A helical protein surface that mixes greasy side chains with charged ones poses a double problem: a binder must cover the first kind without leaving the second stranded, away from water and without a partner. The target here, a histidine kinase/HSP90-like ATPase domain-containing protein from Candidatus Gottesmanbacteria, presents just such a surface.

Target sequence: MTNYLSNELFQKVQKWAVSEEPISVPDPWYCPTRDIFIARLDSFLNQLKKEIGEDAYLLSAIVGEIGNNSFDHNLGSWKDAPGIFFAFEDKKKIVVLADRGQGILSTISHVKPDVTTHQKALEVAFTQIISGRSPEKRGNGLKFVLTVVREKKWTLTMYSGNALAEIISSADLTVGHSQVVVSGCLTVIEY

The starting design is an 88-residue minibinder: SRRPRRMAALLDELDDLLDEFEEAADDDDDDDEKAEKLFDKITKVVFEIMDEFKKLTGDERDEFRDAYDKLMRRAMGLLLFYSSRRRQ

Predicted structure:
Amino acid sequence: MTNYLSNELFQKVQKWAVSEEPISVPDPWYCPTRDIFIARLDSFLNQLKKEIGEDAYLLSAIVGEIGNNSFDHNLGSWKDAPGIFFAFEDKKKIVVLADRGQGILSTISHVKPDVTTHQKALEVAFTQIISGRSPEKRGNGLKFVLTVVREKKWTLTMYSGNALAEIISSADLTVGHSQVVVSGCLTVIEY
Amino acid sequence: SRRPRRMAALLDELDDLLDEFEEAADDDDDDDEKAEKLFDKITKVVFEIMDEFKKLTGDERDEFRDAYDKLMRRAMGLLLFYSSRRRQ
């Protein structure tokens, strides 16, 4: 199967996500604030409806969940660059999101201190209901995302730390080691 | 036939669930468990509505188009608003 690794959009966003210093050149896909992200997500939904019909509602919802997680868990504490990259290419049916935040392990370990590896953190995020009283603990769960990706037979790959999680079509989640280290989160959806 | 009646019932169910979800999400008291259960139920109903909508005839889809689109946008908006508001 052709994979996203050779896609120029992914390569650009990956470079931003993994570089030692944030790339400072302005980019139309960079969303420094949640308001900008939500406005572009609405635009994305409208464009998607023309291409994939009713499934557009589901794709925009899971993209929204992932992007809101980045803002929710890093607002007021961004490491070096606030916000997210939110990029897409409808001809290739690919969406890429990234942040340079604290990553999935950091946020999961605050709720579940016995989770100490990036691989376990990704597994917990996608498979367990994460509920808590504090804002940073809610909605870090990605169970809705897993459910939609499997139902629609899409593919999702998420990098955080030294780990990656994959959901390929209707298959079960797999989590493994990644040679690419992402301090925040880097997500690719192929629909 | 049975499909238009089922679609109307599902849309009514979603509308009711979204009202209930909005109430649970707006409550300053901790109703996280209730809101989470409603979130899961809404996603299942949304999947069912989408499947049933695809099975309608063209004329039937035209009949339900406005109600369907309005509720789908409301559902997506509330799911995004819930995540954003509860985390801030």

Its second and third helices supply most of the interface. Every structure and every gain or loss in binding described here is computed, and none has been checked by experiment. Each mutant is built on, and compared with, the working design, meaning the best so far. Substitutions always belong to the binder, and target residues are identified as such.

What does Leu80Tyr do? Leu80, in helix 3, rests against the target's Gly64. The mutant is predicted to bind about as well as the start and is not kept. Tyrosine also reaches the target's Leu41 and Ala61, but the wider footprint brings no evident benefit.

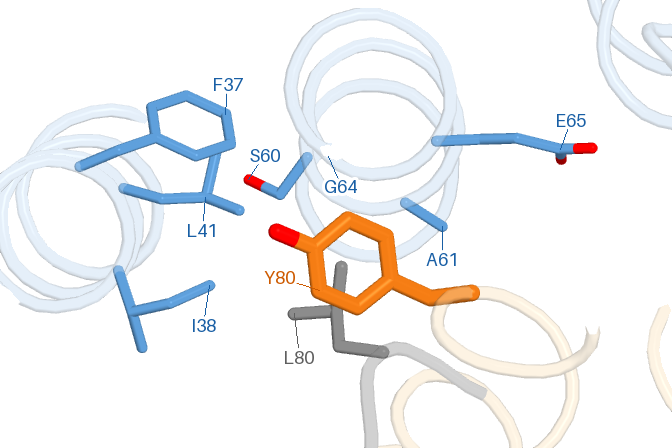
Leu80Tyr near the target's Leu41, Ala61 and Gly64, with the old side chain gray, the new one orange and target residues blue. The close-ups each come from a single predicted structure, whose polar contacts are dashed; the text counts only contacts that most of the models share.

How about Asp32Ser/Arg65Met? Asp32 in helix 2 grazes the target's Ser131, while Arg65 in helix 3 forms a salt bridge with the target's Glu54. By the model, this pair is less likely to bind. Ser32 hydrogen-bonds to Ser131, but Met65 has no lasting contact, and the binder shifts, with its Arg61 taking over at Glu54. That replacement bridge may not make up for the original.

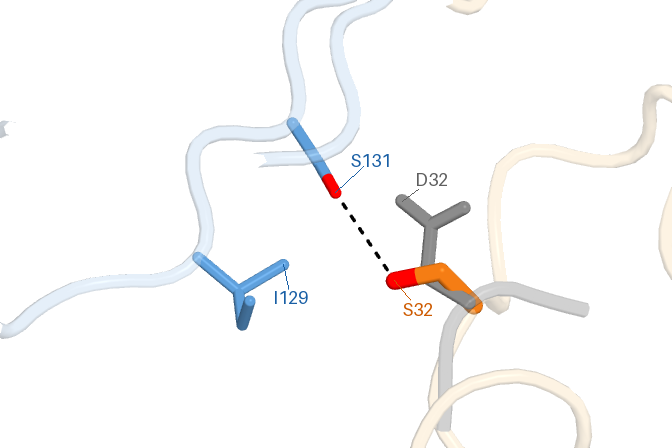
Asp32Ser beside the target's Ile129 and Ser131, with the old binder overlaid on the new pose.

What happens with Asp30Val/Met50Phe? Asp30 in helix 1 has no regular partner, and Met50 in helix 2 lies against the target's Glu54 and Leu58. Predicted binding is far worse. The model finds no reliable placement for the binder, so crowding by the rigid ring is only a guess.

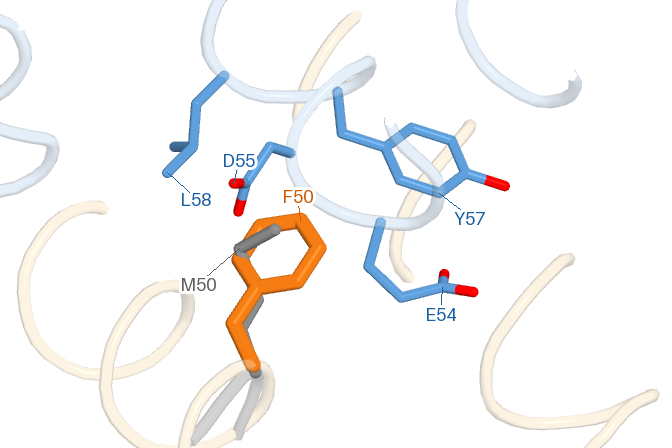
Met50Phe, overlaid on the earlier pose, near the target's Glu54, Tyr57 and Leu58.

And Asp30Val/Met50Leu, replacing the same two residues? This mutant is about as likely to bind as the working design, by the model, and is set aside. Leu50 retains both of methionine's contacts, though the binder moves. Since both mutants carry Val30, phenylalanine is the likely cause of the previous loss.

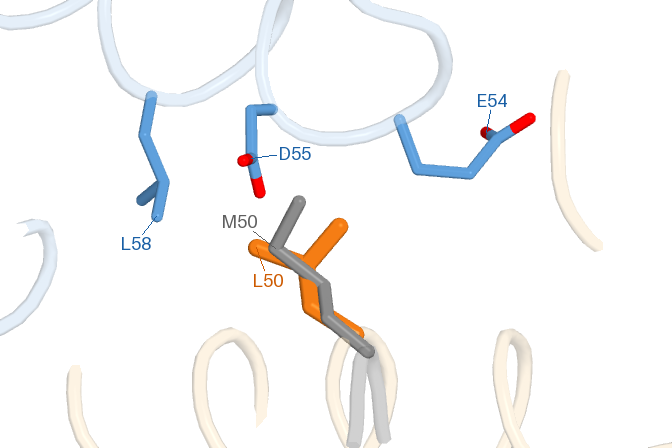
Met50Leu next to the target's Glu54, Asp55 and Leu58.

What comes of removing two charges with Asp51Val/Arg73Met? Asp51 sits near the target's like-charged Glu151. Arg73 pairs with the target's Asp42, leans on its Tyr57 and lies close to its Lys49. The mutant is predicted to bind far worse. No trustworthy complex emerges, so contacts cannot explain why, even though two apparent repulsions are gone.

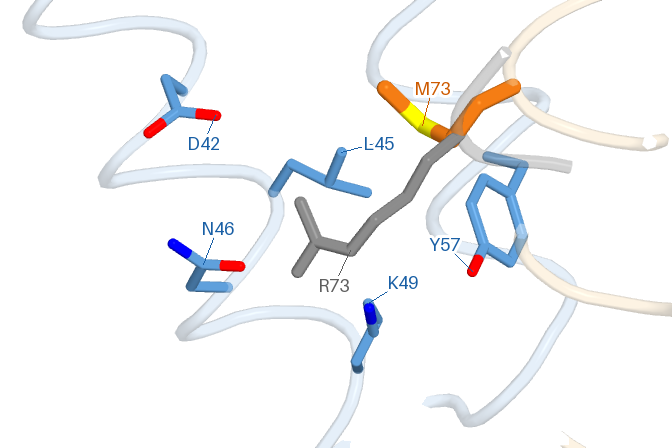
Arg73Met among the target's Asp42, Lys49 and Tyr57.

How does Phe39Leu/Arg73Ser fare? It replaces the same arginine, along with a helix 2 ring that touches the target's Phe144. Predicted binding is essentially unchanged, and the starting design stays. Leu39 loses Phe144, and Ser73 only brushes the target's Tyr57. The Arg73 salt bridge thus seems dispensable, which points to Val51 or methionine itself in the previous mutant.

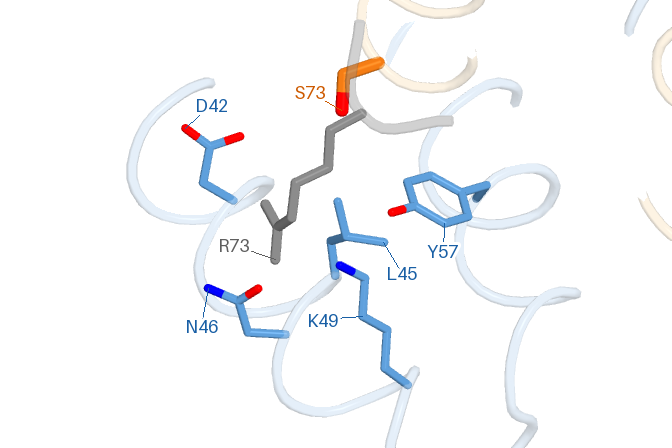
Arg73Ser with the target's Asp42, Lys49 and Tyr57.

What about Leu79Phe? Leu79, in helix 3, also touches the target's Phe144. This mutant is predicted to bind better and becomes the working design. Phe79 keeps the same partner, and the binder's Met76 picks up the target's Ser60. A broad aromatic ring probably fits against Phe144 more fully than leucine does.

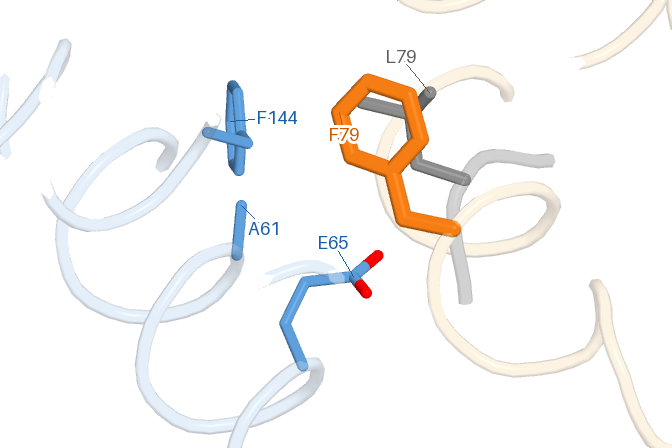
Leu79Phe near the target's Ala61, Glu65 and Phe144.

Where does Leu80Tyr/Ser83Arg lead? Leu80 now contacts the target's Leu41 and Gly64, with a backbone hydrogen bond to its Asn68. Ser83, in the loop after helix 3, hydrogen-bonds to the target's Asp72. The model finds this mutant more likely to bind, and both substitutions are carried forward. Tyr80 adds the target's Ser60 and Ala61, while Arg83 lightly touches several target residues, including acidic Glu65 and Asp72. Tyr80 alone was neutral earlier, so the gain may come from arginine's complementary charge or from tyrosine working with its new neighbours.

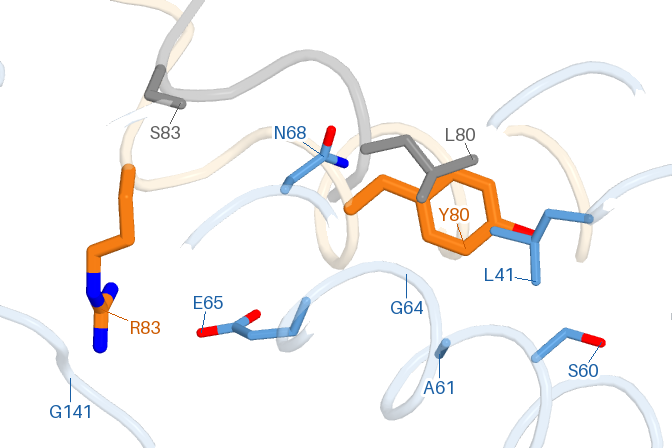
Leu80Tyr/Ser83Arg with target residues including Leu41, Ser60, Glu65 and Asn68.

What is the effect of Asp28Phe/Ala75Phe? Neither Asp28 in helix 1 nor Ala75 in helix 3 makes a consistent target contact. The mutant is predicted to bind far better and takes over as the working design. Phe75 settles against the target's Phe144, Phe28 just skims its Arg138, and the binder's Tyr80 moves toward the target's Ile38. Another ring around Phe144, shielding it from water, is the most plausible reason, although neither substitution is tested alone.

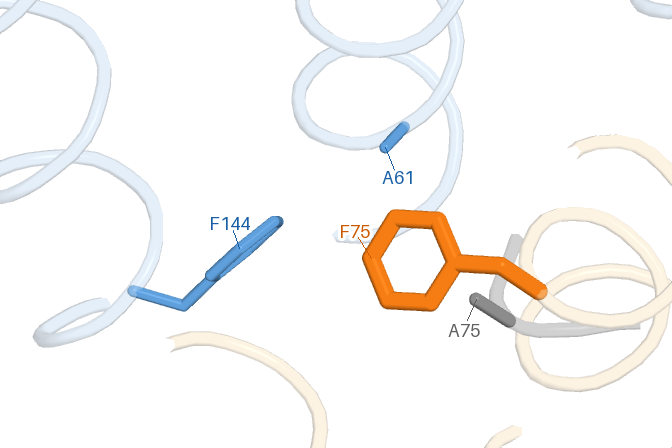
Ala75Phe beside the target's Ala61 and Phe144.

Does Ser84His change anything? Ser84, in the terminal loop, touches the target's Arg34 and makes a backbone hydrogen bond to it. Predicted binding holds level, so serine stays. His84 hydrogen-bonds to the target's Glu65 and Asp72 instead, apparently an even exchange of polar partners.

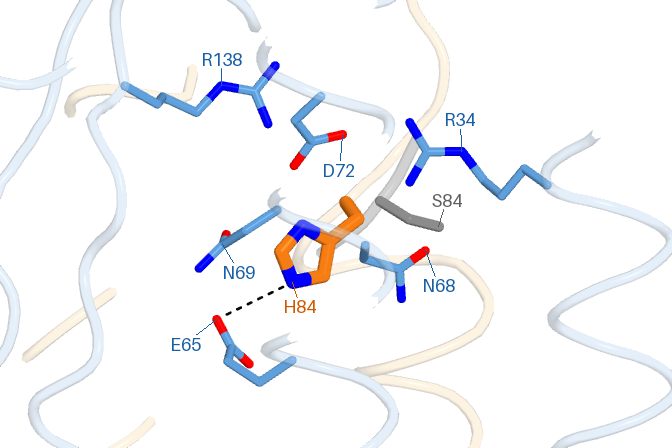
Ser84His among the target's Arg34, Glu65, Asn68 and Asp72.

What follows from Asp69Tyr/Phe75Leu? Asp69 in helix 3 forms a salt bridge with the target's Lys49 and a hydrogen bond with its Tyr57, despite lying near its Glu54. Phe75 rests on the target's Phe144. By the model, binding becomes far less likely. Tyr69 lies across the same patch without those polar bonds, and Leu75 falls short of Phe144. Either loss could be responsible.

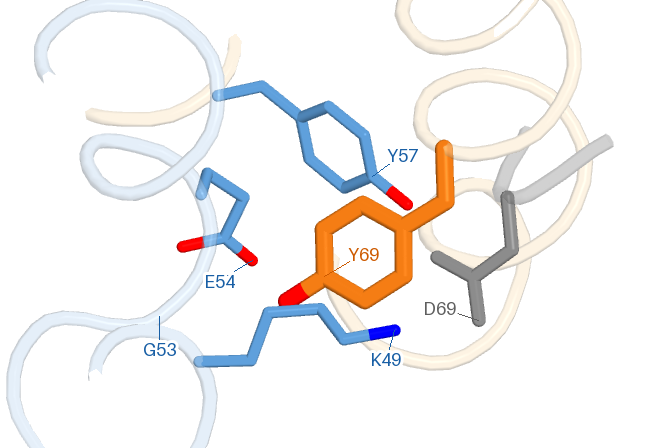
Asp69Tyr with the target's Lys49, Gly53, Glu54 and Tyr57.

How does Asp29Ser/Tyr80Arg compare? Asp29 in helix 1 pairs with the target's Arg138. Tyr80 now sits against the target's Ile38, Leu41 and Asp42, hydrogen-bonding to the last. The mutant is predicted to bind worse. Ser29 merely grazes the target's Arg133, and Arg80 keeps only Ile38. The cost probably reflects the lost salt bridge, the lost ring or both.

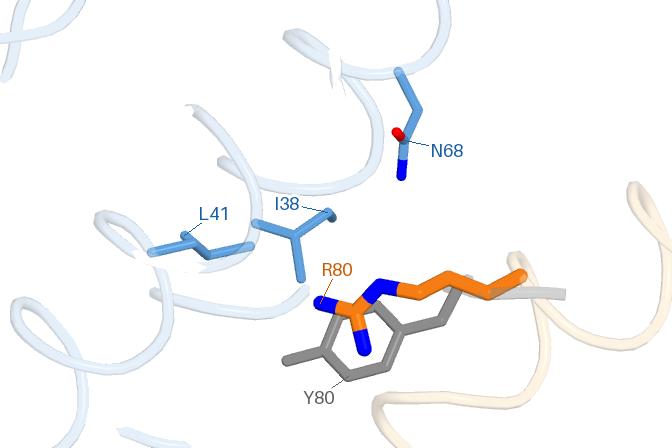
Tyr80Arg near the target's Ile38, Leu41 and Asn68, with the old binder overlaid on the new pose.

What of Arg74Tyr? Arg74 belongs to helix 3 but has no stable contact with the target. Binding is predicted to be far worse. Tyr74 has none either, yet the binder's Phe79 and Tyr80 lose their hydrogen bonds to the target's Asn68 and Asp42. Direct contacts offer no explanation, though the substitution may disturb how helix 3 sits.

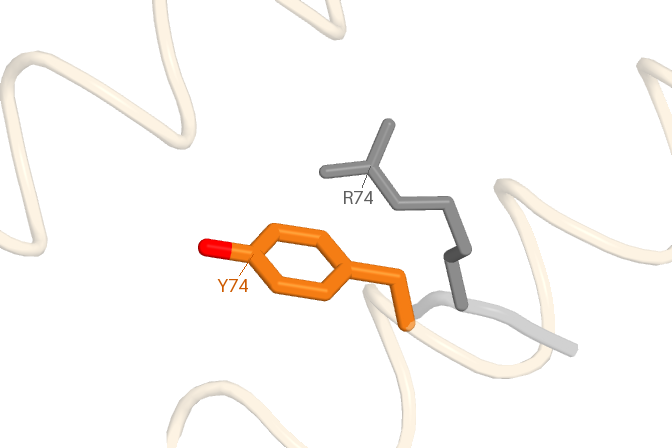
Arg74Tyr, with no target residue close enough to draw.

What does the model make of Asp69Met/Ser84Asn? Asp69 holds the target's Lys49 and Tyr57, and Ser84 its Arg34. It judges the mutant far less likely to bind. The binder shifts, Met69 finds no partner, and Asn84 only brushes the target's Ile38. Both mutants lacking Asp69 fare badly, suggesting that its polar bonds matter, though each carries a second substitution.

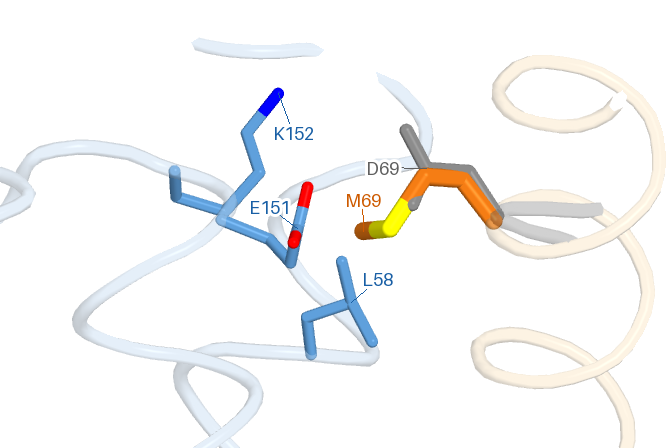
Asp69Met with the target's Leu58, Glu151 and Lys152, the old binder overlaid on the new pose.

What if two rings are exchanged, in Phe39Trp/Phe53Tyr? These helix 2 residues touch the target's Phe144 and Glu54, respectively. The result is far worse predicted binding. Both new rings keep those partners, but the binder moves and its Tyr80 lets go of the target's Asp42. Added bulk at either position may displace the helices.

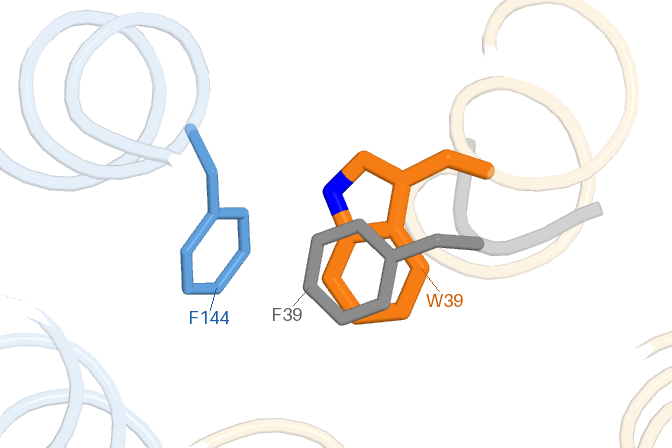
Phe39Trp beside the target's Phe144.

How does Phe28Tyr/Phe53Pro turn out? Phe28 skims the target's Arg138, and Phe53 lies against its Glu54. This mutant is far less likely to bind, by the model. Tyr28 grazes the target's Arg133, Pro53 loses contact, and the binder is repositioned. Proline lacks the backbone hydrogen that a helix needs for bonding, making it the likelier culprit.

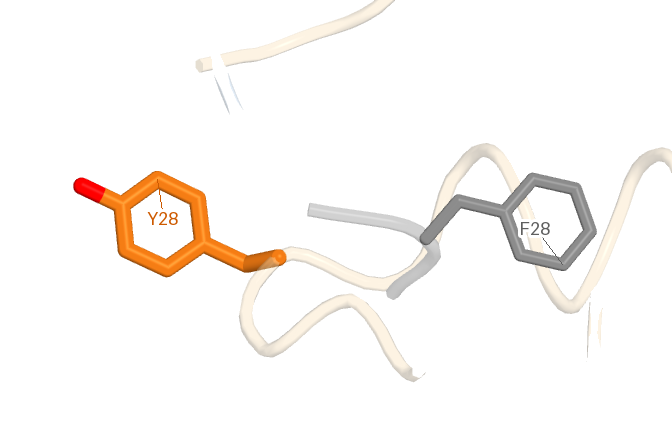
Phe28Tyr, with the old binder overlaid on the new pose and no target residue near enough to draw.

What happens when two charges are reversed, in Arg65Glu/Arg86Asp? Arg65 bridges to the target's Glu54, close to its Lys49, while Arg86 in the terminal loop brushes the target's Asp72 and Pro135. The mutant is predicted to bind far worse. Asp86 gains a salt bridge with the target's Arg138, but Glu65 has no partner, the pose changes, and the binder's Tyr68 loses its hydrogen bond to Glu54. As with Arg65Met, losing the arginine may unseat this region, although it is never replaced alone.

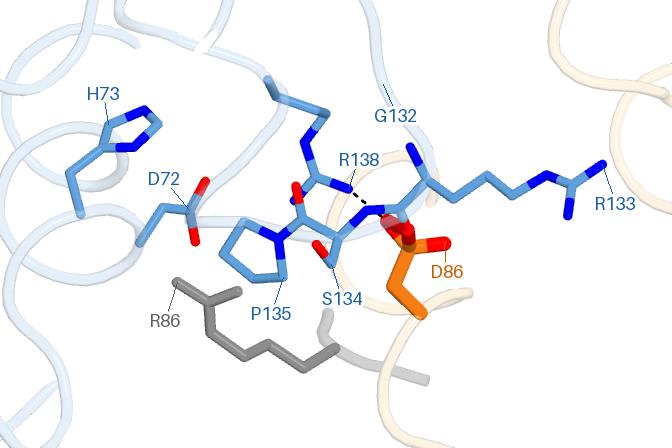
Arg86Asp near the target's Asp72, Pro135 and Arg138.

The best design overall carries Asp28Phe/Ala75Phe/Leu79Phe/Leu80Tyr/Ser83Arg and is predicted to bind far better than the start, with a confidently modelled interface.

Final sequence: SRRPRRMAALLDELDDLLDEFEEAADDFDDDDEKAEKLFDKITKVVFEIMDEFKKLTGDERDEFRDAYDKLMRRFMGLFYFYRSRRRQ

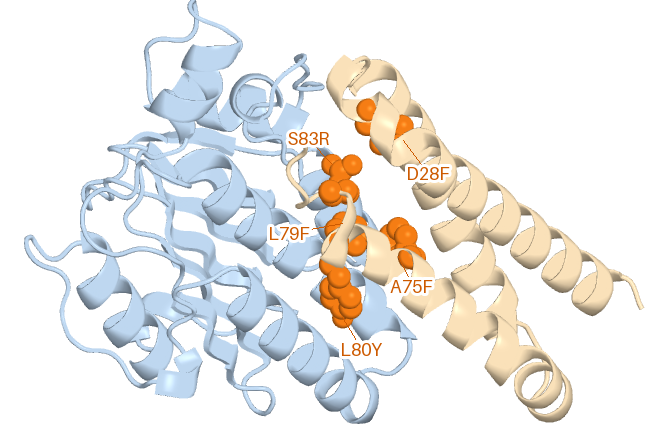
The final complex, with the target pale blue, the binder pale orange and side chains that differ from the start as orange spheres.

For this target, the predictions favor aromatic cover around its Phe144. Phenylalanine at binder position 79 has the cleanest support, and phenylalanine at 75 is part of the largest gain. Nearby, they favor Tyr80 against the target's Ile38, Leu41 and Asp42, together with Arg83, which ends up paired with the target's Glu65. On helix 2, the untested Phe47 covers the target's Leu58, Thr147 and Val148, and position 50 suits a nonaromatic, greasy side chain such as methionine or leucine.

The predictions also favor keeping matched charges, with binder Arg65 facing the target's Glu54 and binder Asp69 facing its Lys49, though that evidence comes from paired substitutions. They argue against phenylalanine at 50 and tyrosine at 74 and, less certainly, against enlarging the rings at 39 and 53 together, putting proline in helix 2, or combining Val51 with Met73.